The starting design is a 69-residue minibinder that lays two helices across the strands and adjoining loops of MoaD, a molybdenum cofactor biosynthesis protein from Alphaproteobacteria.

Target sequence: MKVLYFAWLRERLNRASDDINLPDDITTLTELVAWLRANDEALDLAMDNPKQFKLSRNARIVSWDTAITDDDTIAILPPMTGG

Starting binder: SRKARHAMIRRYYKIMVRDAREYYGGMVKEARANAPKGKRKAKIKKIRRLEKIFLKMLYDWYQEELAKD

Co-folded model of the target and the binder:
Amino acid sequence: MKVLYFAWLRERLNRASDDINLPDDITTLTELVAWLRANDEALDLAMDNPKQFKLSRNARIVSWDTAITDDDTIAILPPMTGG
Amino acid sequence: SRKARHAMIRRYYKIMVRDAREYYGGMVKEARANAPKGKRKAKIKKIRRLEKIFLKMLYDWYQEELAKD
């Protein structure tokens, strides 16, 4: 599974993406993000309010309860902060 | 000010577009180098279609953010 980081999140992490093997017990985007945050302190701090982020699955914005598979590409889109 | 907020949102949108083009551009380069020759054109076409869908999604989101004033 490919996870893409954008804008200020990409800069804060100092990387554009991660390649991960999706654990078999992770089936939704909510679970994926929780797992990513548990395994990466910088991502955990950056996503302290995770519901403010938009997620895309294979180039389409989807809900956080969307089912995922290991061959998906996930983008994490930080909020357009400043207003 | 509203003008300053819109300028910041527009700058953020441009950064998102740059990042998306970089990602999908990388996928096209990988497909040209590594995909089987008989499947290469179809794979690139699918990647470019996904890129267009993603860029439209970013544009729609950007317009929504501008409209929140």

All structures and outcomes here are computed predictions, and none was measured at the bench.

On the binder's first helix, Tyr12, Ile15, Met16 and Ala20 cover the target's surface around Phe6, Ala7 and the Pro78 to Met80 loop, while Asp19 and Glu22 pair with target Arg10. On its second helix, Phe54, Met57 and Trp61 face a neighbouring surface that includes target Ala59, Ile61 and Leu77. Each candidate makes its swaps in the template, the best binder so far.

What happens with D19N and F54N together? Binder Asp19 touches target Phe6, hydrogen-bonds to the Ala7 backbone and forms a salt bridge with Arg10. Binder Phe54 rests on target Phe6, Ala59 and Ala75.

Result: The candidate ranks far worse than the template. Asn19 keeps the hydrogen bond but loses the salt bridge, and Asn54 reaches only target Ala59. Lost charge pairing and lost nonpolar cover may both contribute.

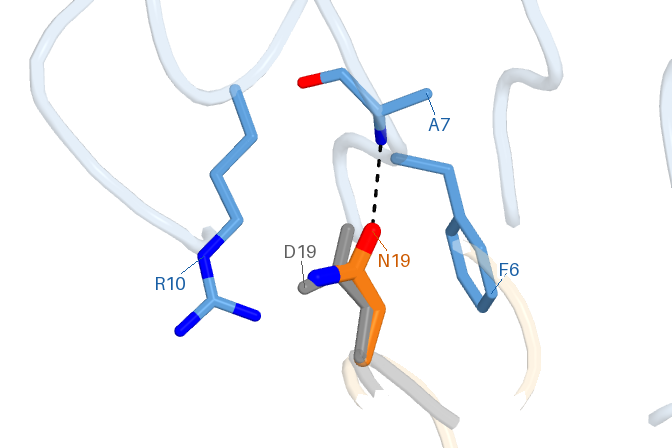
D19N is shown with the old side chain gray, the new one orange, and target Phe6, Ala7 and Arg10 blue. Each close-up shows one of several predicted models, with close polar atoms joined by dashes; the description keeps to bonds found in a majority of the models.

How do I53W and F54L fare? Both old residues touch target Ala59, and the phenylalanine also meets Phe6 and Ala75.

Result: This pair scores far below the template. Trp53 lies against target Arg60, Leu54 retains only target Phe6, and binder Met57 leaves target Ser56 and Arg60 for Leu77. The second helix probably seats less well, through either swap or both.

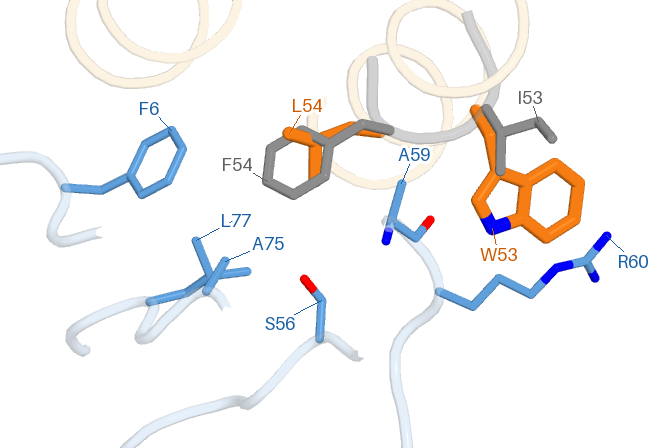
F54L and I53W appear with target Phe6, Ala59, Arg60 and Ala75.

What about Y12I with F54H? Binder Tyr12 touches target Ala7, Trp8 and Pro78 to Met80, hydrogen-bonding to both proline backbones, while binder Phe54 covers its nonpolar patch.

Result: The ranking is far worse. Ile12 touches only target Met80, and His54 keeps target Phe6 and Ala59 but loses Ala75. A polar ring may suit that patch poorly, though the two effects cannot be separated.

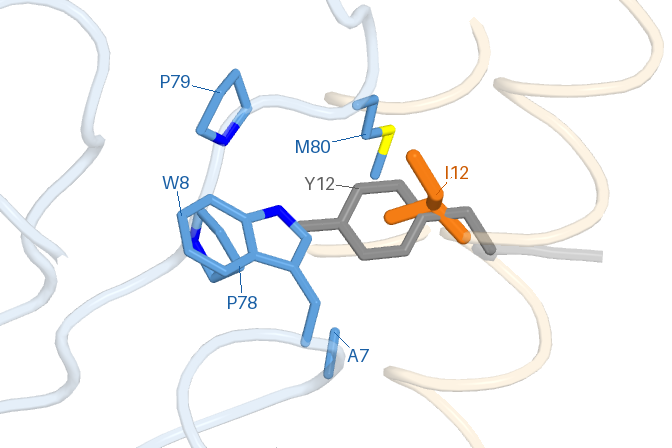
Y12I is drawn beside target Ala7, Trp8 and Pro78 to Met80.

What does F54V do alone, replacing the ring that spans target Phe6, Ala59 and Ala75?

Result: It scores far below the template. Val54 only grazes target Ala59, and binder Trp61 and Glu65 lose target Leu77 and Met80, respectively. Valine is probably too short for the space, and its branching near the backbone is generally unfavorable in helices.

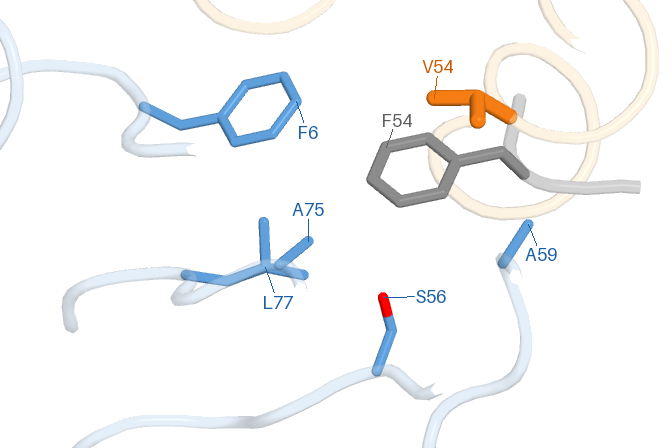
F54V faces target Phe6, Ala59 and Ala75.

Binder Ala20 and Phe54 both touch target Phe6. Where do A20R and F54Y place the design?

Result: It ranks far worse, and the prediction settles on no reliable binding arrangement. Added bulk and polarity could crowd target Phe6, but there are no dependable contacts to confirm this.

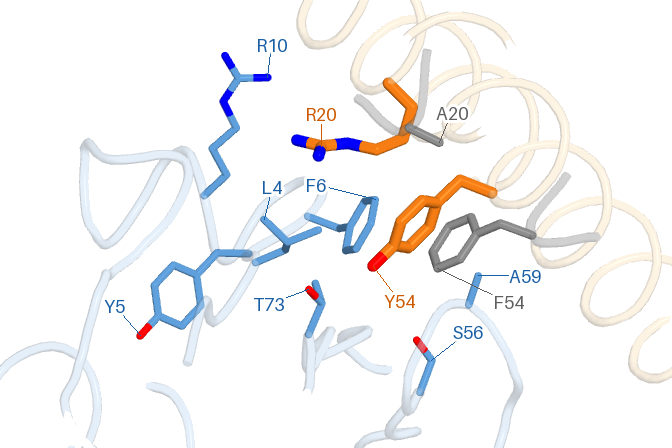
F54Y and A20R are shown with target Leu4, Phe6, Arg10 and Ala59.

Binder Arg48 makes no lasting contact with the target. What comes of R48K?

Result: The candidate ranks about level with the template, which keeps Arg48. Lys48 also stays clear of the target and preserves the charge, so the interface presumably feels little difference.

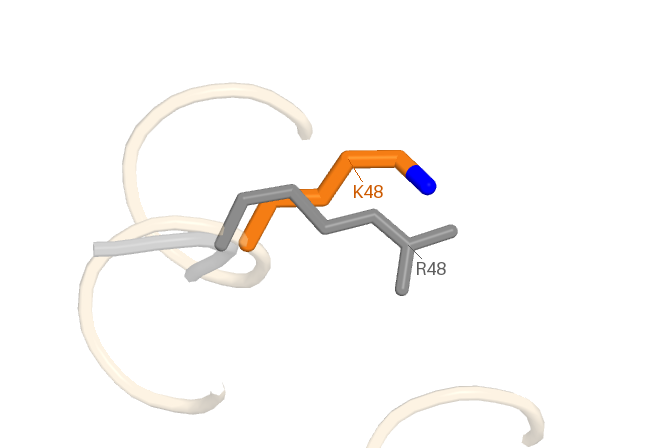
R48K has no target residue near enough to draw.

How does Y12I fare alongside M16Q? Binder Tyr12 lies along the target's Pro78 to Met80 loop, and binder Met16 touches target Phe6, Ala7 and Leu77.

Result: The pair scores below the template. Ile12 retains only target Met80, while Gln16 trades its packing for a hydrogen bond to the target's Pro78 backbone. That bond may not repay the lost nonpolar contact, although neither swap is isolated.

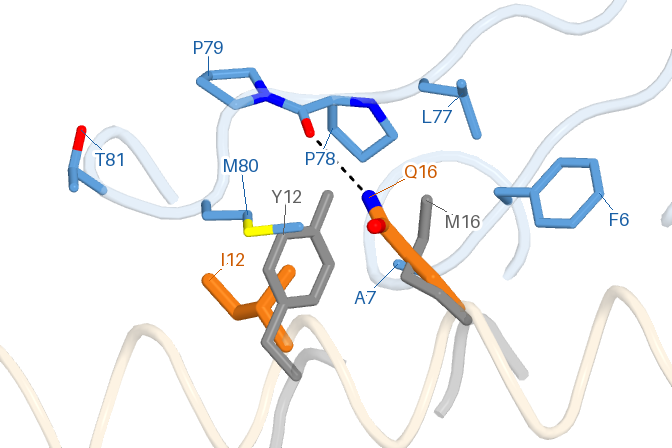
Y12I and M16Q appear near target Phe6, Ala7, Pro78 and Met80.

What follows from D19L and M57F? Binder Asp19 bonds to target Ala7 and Arg10, and binder Met57 nestles among target Ser56, Arg60 and Ile61.

Result: This candidate ranks far worse, and its placement on the target is uncertain. Removing the aspartate's polar bonds or replacing a flexible side chain with a rigid ring could be responsible.

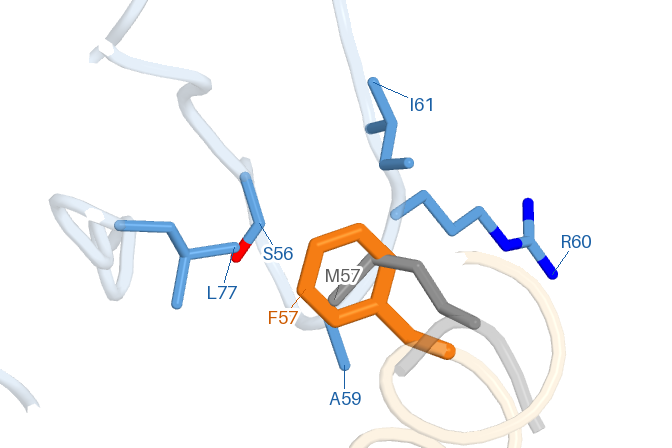
M57F is drawn with target Ser56, Arg60 and Ile61.

Binder Met8 just brushes target Thr81, whereas Asp19 pairs with target Arg10. How do M8E and D19Y compare?

Result: They score far below the template, with no trustworthy arrangement of the complex. Tyrosine cannot form the aspartate's salt bridge, a plausible cause, but M8E may contribute too.

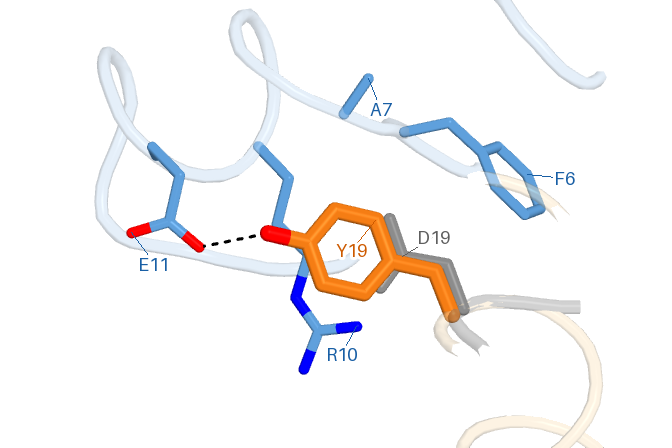
D19Y is shown with target Phe6, Ala7, Arg10 and Glu11.

What if M8K accompanies F54M, changing the light touch on target Thr81 and the ring over target Phe6, Ala59 and Ala75?

Result: The design ranks worse. Lys8 finds no stable partner, Met54 touches only target Ala59, and binder Met57 loses target Ser56 and Arg60. Looser packing along the second helix may explain the drop.

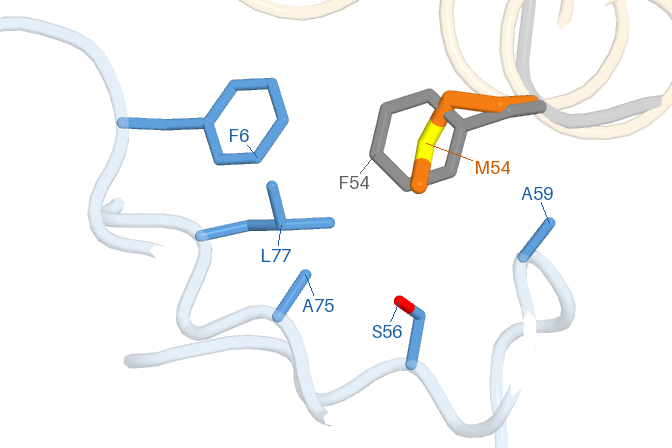
F54M sits opposite target Phe6, Ser56, Ala59 and Ala75.

Binder Ile53 touches target Ala59, and Glu65 touches target Met80. What do I53R and E65D bring?

Result: The candidate ranks better, and both swaps enter the template. Arg53 still meets target Ala59, now joined by binder Met57. Asp65 has no steady contact, and binder Met16 eases off target Phe6. Arginine may suit a partly exposed site by packing its stem while its tip stays in water, but the contacts do not settle which swap helps.

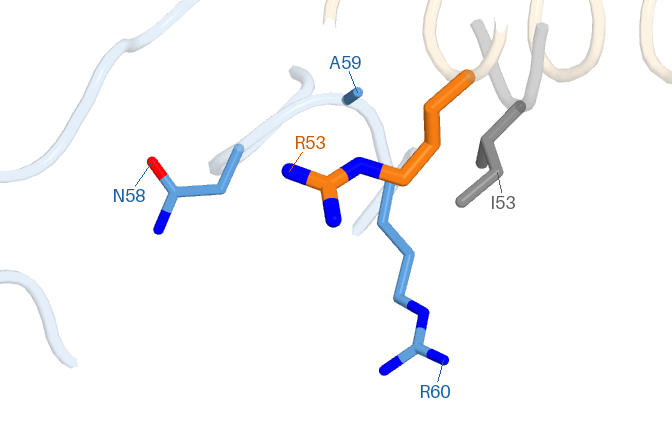
I53R appears beside target Asn58, Ala59 and Arg60.

In this template, Met16 skims target Phe6 and Ala7, and Tyr23 rests on target Lys2 and Leu4. How do M16W and Y23Q perform?

Result: They score below the template. Trp16 reaches target Phe6, Ala7, Leu77 and Pro78, and Gln23 hydrogen-bonds to the backbone of target Tyr5 and Ala16. However, binder Tyr12, Ala20 and Met57 lose contacts, suggesting that the new interactions come at the expense of the surrounding fit.

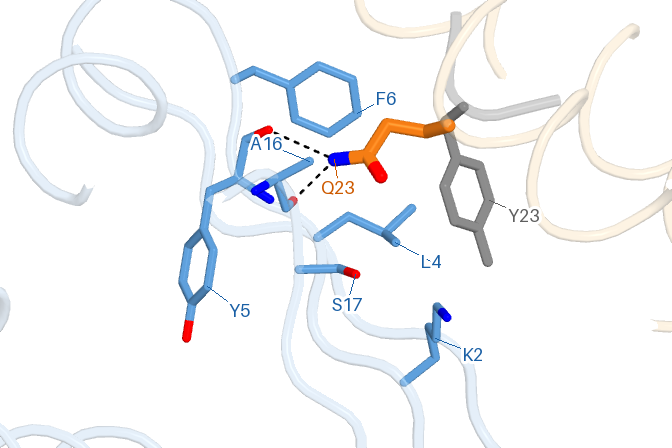
Y23Q is drawn with target Leu4, Tyr5, Phe6 and Ala16.

Where do R53I and F54I land? Binder Arg53 leans on target Ala59, which binder Phe54 covers along with target Phe6 and Ala75.

Result: The pair ranks far worse. Both isoleucines make only glancing contact, and binder Met57 loses target Ser56 and Ala59. Ile54 may share valine's awkward branching, although losing Arg53 could also matter.

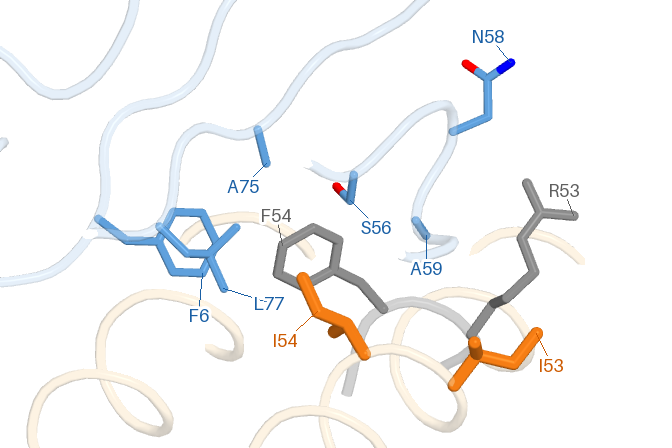
F54I and R53I face target Phe6, Asn58, Ala59 and Ala75.

What does Y12S do alone? Binder Tyr12 currently touches target Ala7, Pro79 and Met80 and hydrogen-bonds to the Pro78 and Pro79 backbones.

Result: It scores above the template and is carried forward. Ser12 touches target Met80 and hydrogen-bonds to its backbone. Binder Ile9, Tyr13 and Met16 gain contacts with target Thr81, Met80 and Phe6, respectively. A small polar side chain probably lets the helix settle closer while still bonding to the loop.

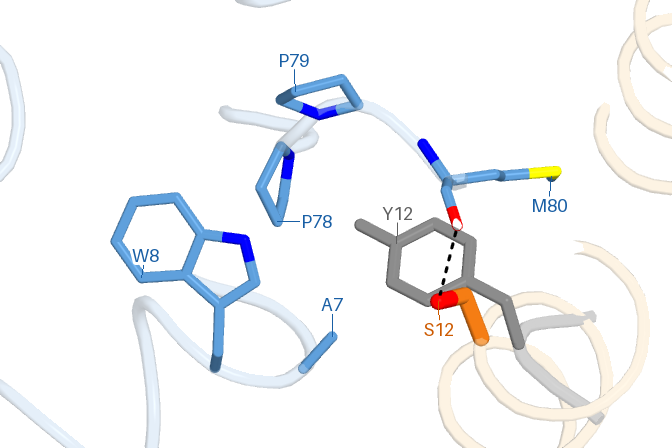
Y12S is shown beside target Ala7 and Pro78 to Met80.

Binder Tyr23 now rests on target Leu4, and Asp65 hardly reaches target Met80. What is the effect of Y23A with D65E?

Result: This candidate ranks better and becomes the template. Ala23 keeps target Leu4, while binder Tyr24 and Met27 gain target Leu4 and Lys2, respectively. The restored Glu65 meets target Met80 again. Extra room at position 23 and extra reach at 65 may both help.

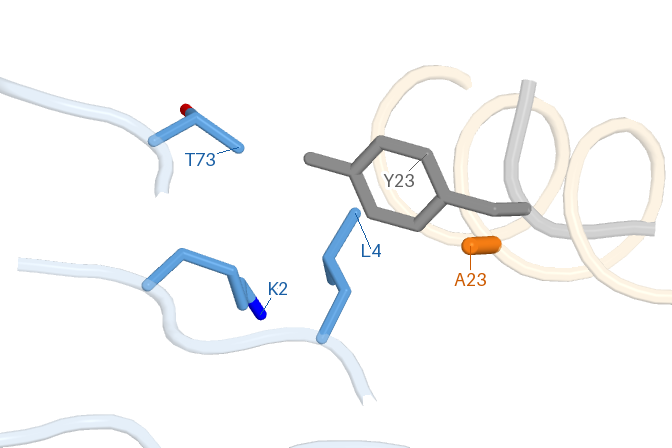
Y23A appears with target Lys2, Leu4 and Thr73.

How about M8S with D19I? Binder Met8 grazes target Met80 and Thr81, while Asp19 touches target Phe6 and bonds to Ala7 and Arg10.

Result: The design scores far below the template. Ile19 lies against target Phe6 and Arg10 without the hydrogen bond or salt bridge, and binder Ile15 loses target Ala7. Packing seems a poor substitute for those bonds, though M8S is not ruled out.

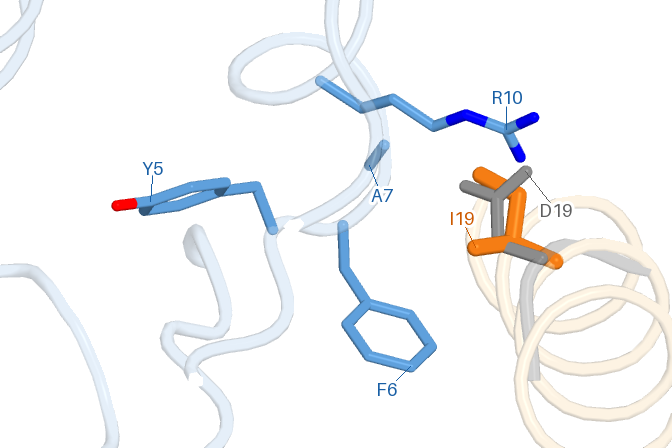
D19I is drawn near target Phe6, Ala7 and Arg10.

Binder Glu22 forms a salt bridge with target Arg10, and Phe54 still covers target Phe6, Ala59 and Ala75. What do E22R and F54K yield?

Result: The candidate ranks worse. Arg22 brings positive charge near target Arg10, while the new lysine hydrogen-bonds to target Ser56 and packs only against Ala59. Repulsion and a charge in a nonpolar patch are both likely costs.

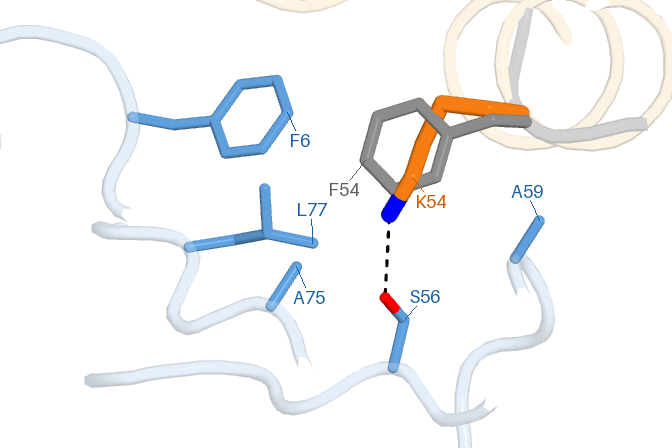
F54K faces target Phe6, Ser56 and Ala59.

How does F54M fare by itself, taking the place of the ring on target Phe6, Ala59 and Ala75?

Result: The ranking is essentially unchanged, and the template keeps Phe54. Met54 touches only target Ala59, so the contacts do not explain the tolerance. A long, flexible, nonpolar chain may fill the space adequately. The earlier drop with F54M could reflect M8K or the different template.

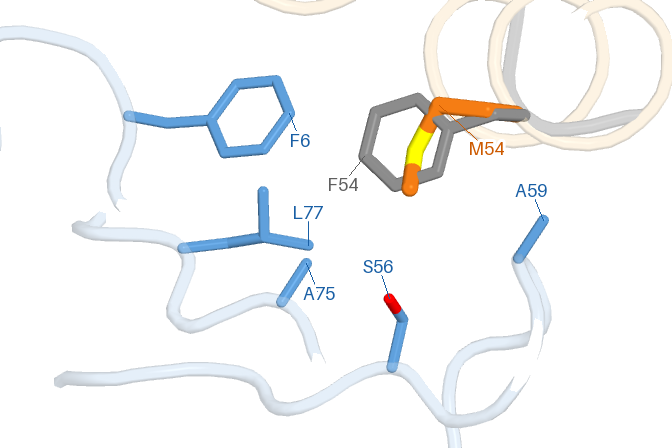
F54M is shown with target Phe6, Ala59 and Ala75.

What happens with D19Y and R53S? Binder Asp19 bonds to target Ala7 and Arg10. Binder Arg53 now hydrogen-bonds to the target's Asn58 backbone and touches Ala59 and the like-charged Arg60.

Result: The pair scores below the template. Tyr19 contacts target Phe6, Ala7 and Arg10 and hydrogen-bonds to Glu11, while Ser53 scarcely reaches target Ala59. These contacts apparently do not offset the lost salt bridge and backbone bonds.

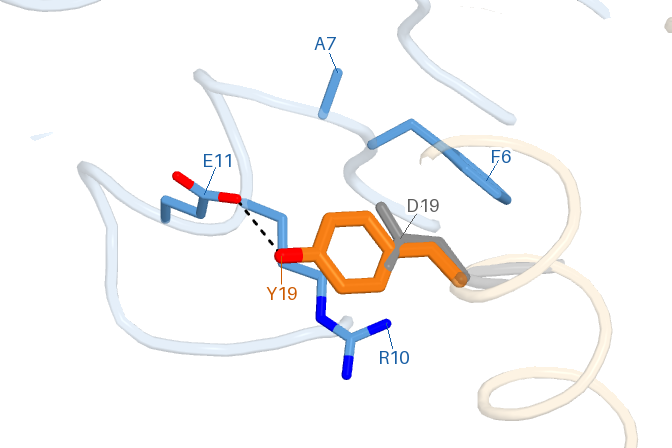
D19Y appears with target Phe6, Ala7, Arg10 and Glu11.

The best design overall comes from the Y23A and D65E candidate. It differs from the start by Y12S, Y23A and I53R, ranks far better, and has a confidently predicted interface.

Final binder: SRKARHAMIRRSYKIMVRDAREAYGGMVKEARANAPKGKRKAKIKKIRRLEKRFLKMLYDWYQEELAKD

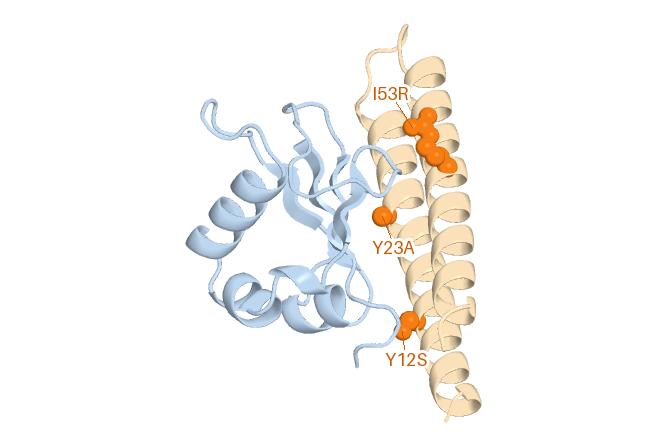
The final complex shows the target in pale blue, the binder in pale orange and side chains that differ from the start as orange spheres.

Against this target, the predictions favor a nonpolar core of binder Met16, Ala20, Phe54, Met57 and Trp61 over target Phe6, Ala59, Ile61 and Leu77. Binder position 54 suits phenylalanine, with methionine tolerated in the final template. Valine is one to avoid there, and polar or other branched replacements fare poorly too, though only tested alongside other swaps.

Beside the core, they favor acidic Asp19 and Glu22 facing target Arg10. Every candidate replacing binder Asp19 ranks worse or far worse, although each carries a second swap. At the edges, they favor a small hydrogen-bonding Ser12 against target Met80 and, on evidence from paired swaps, a small Ala23 over target Leu4 and a long Arg53 along the target's Asn58 to Arg60 loop. They disfavor added bulk that makes new contacts while disturbing those of its neighbours.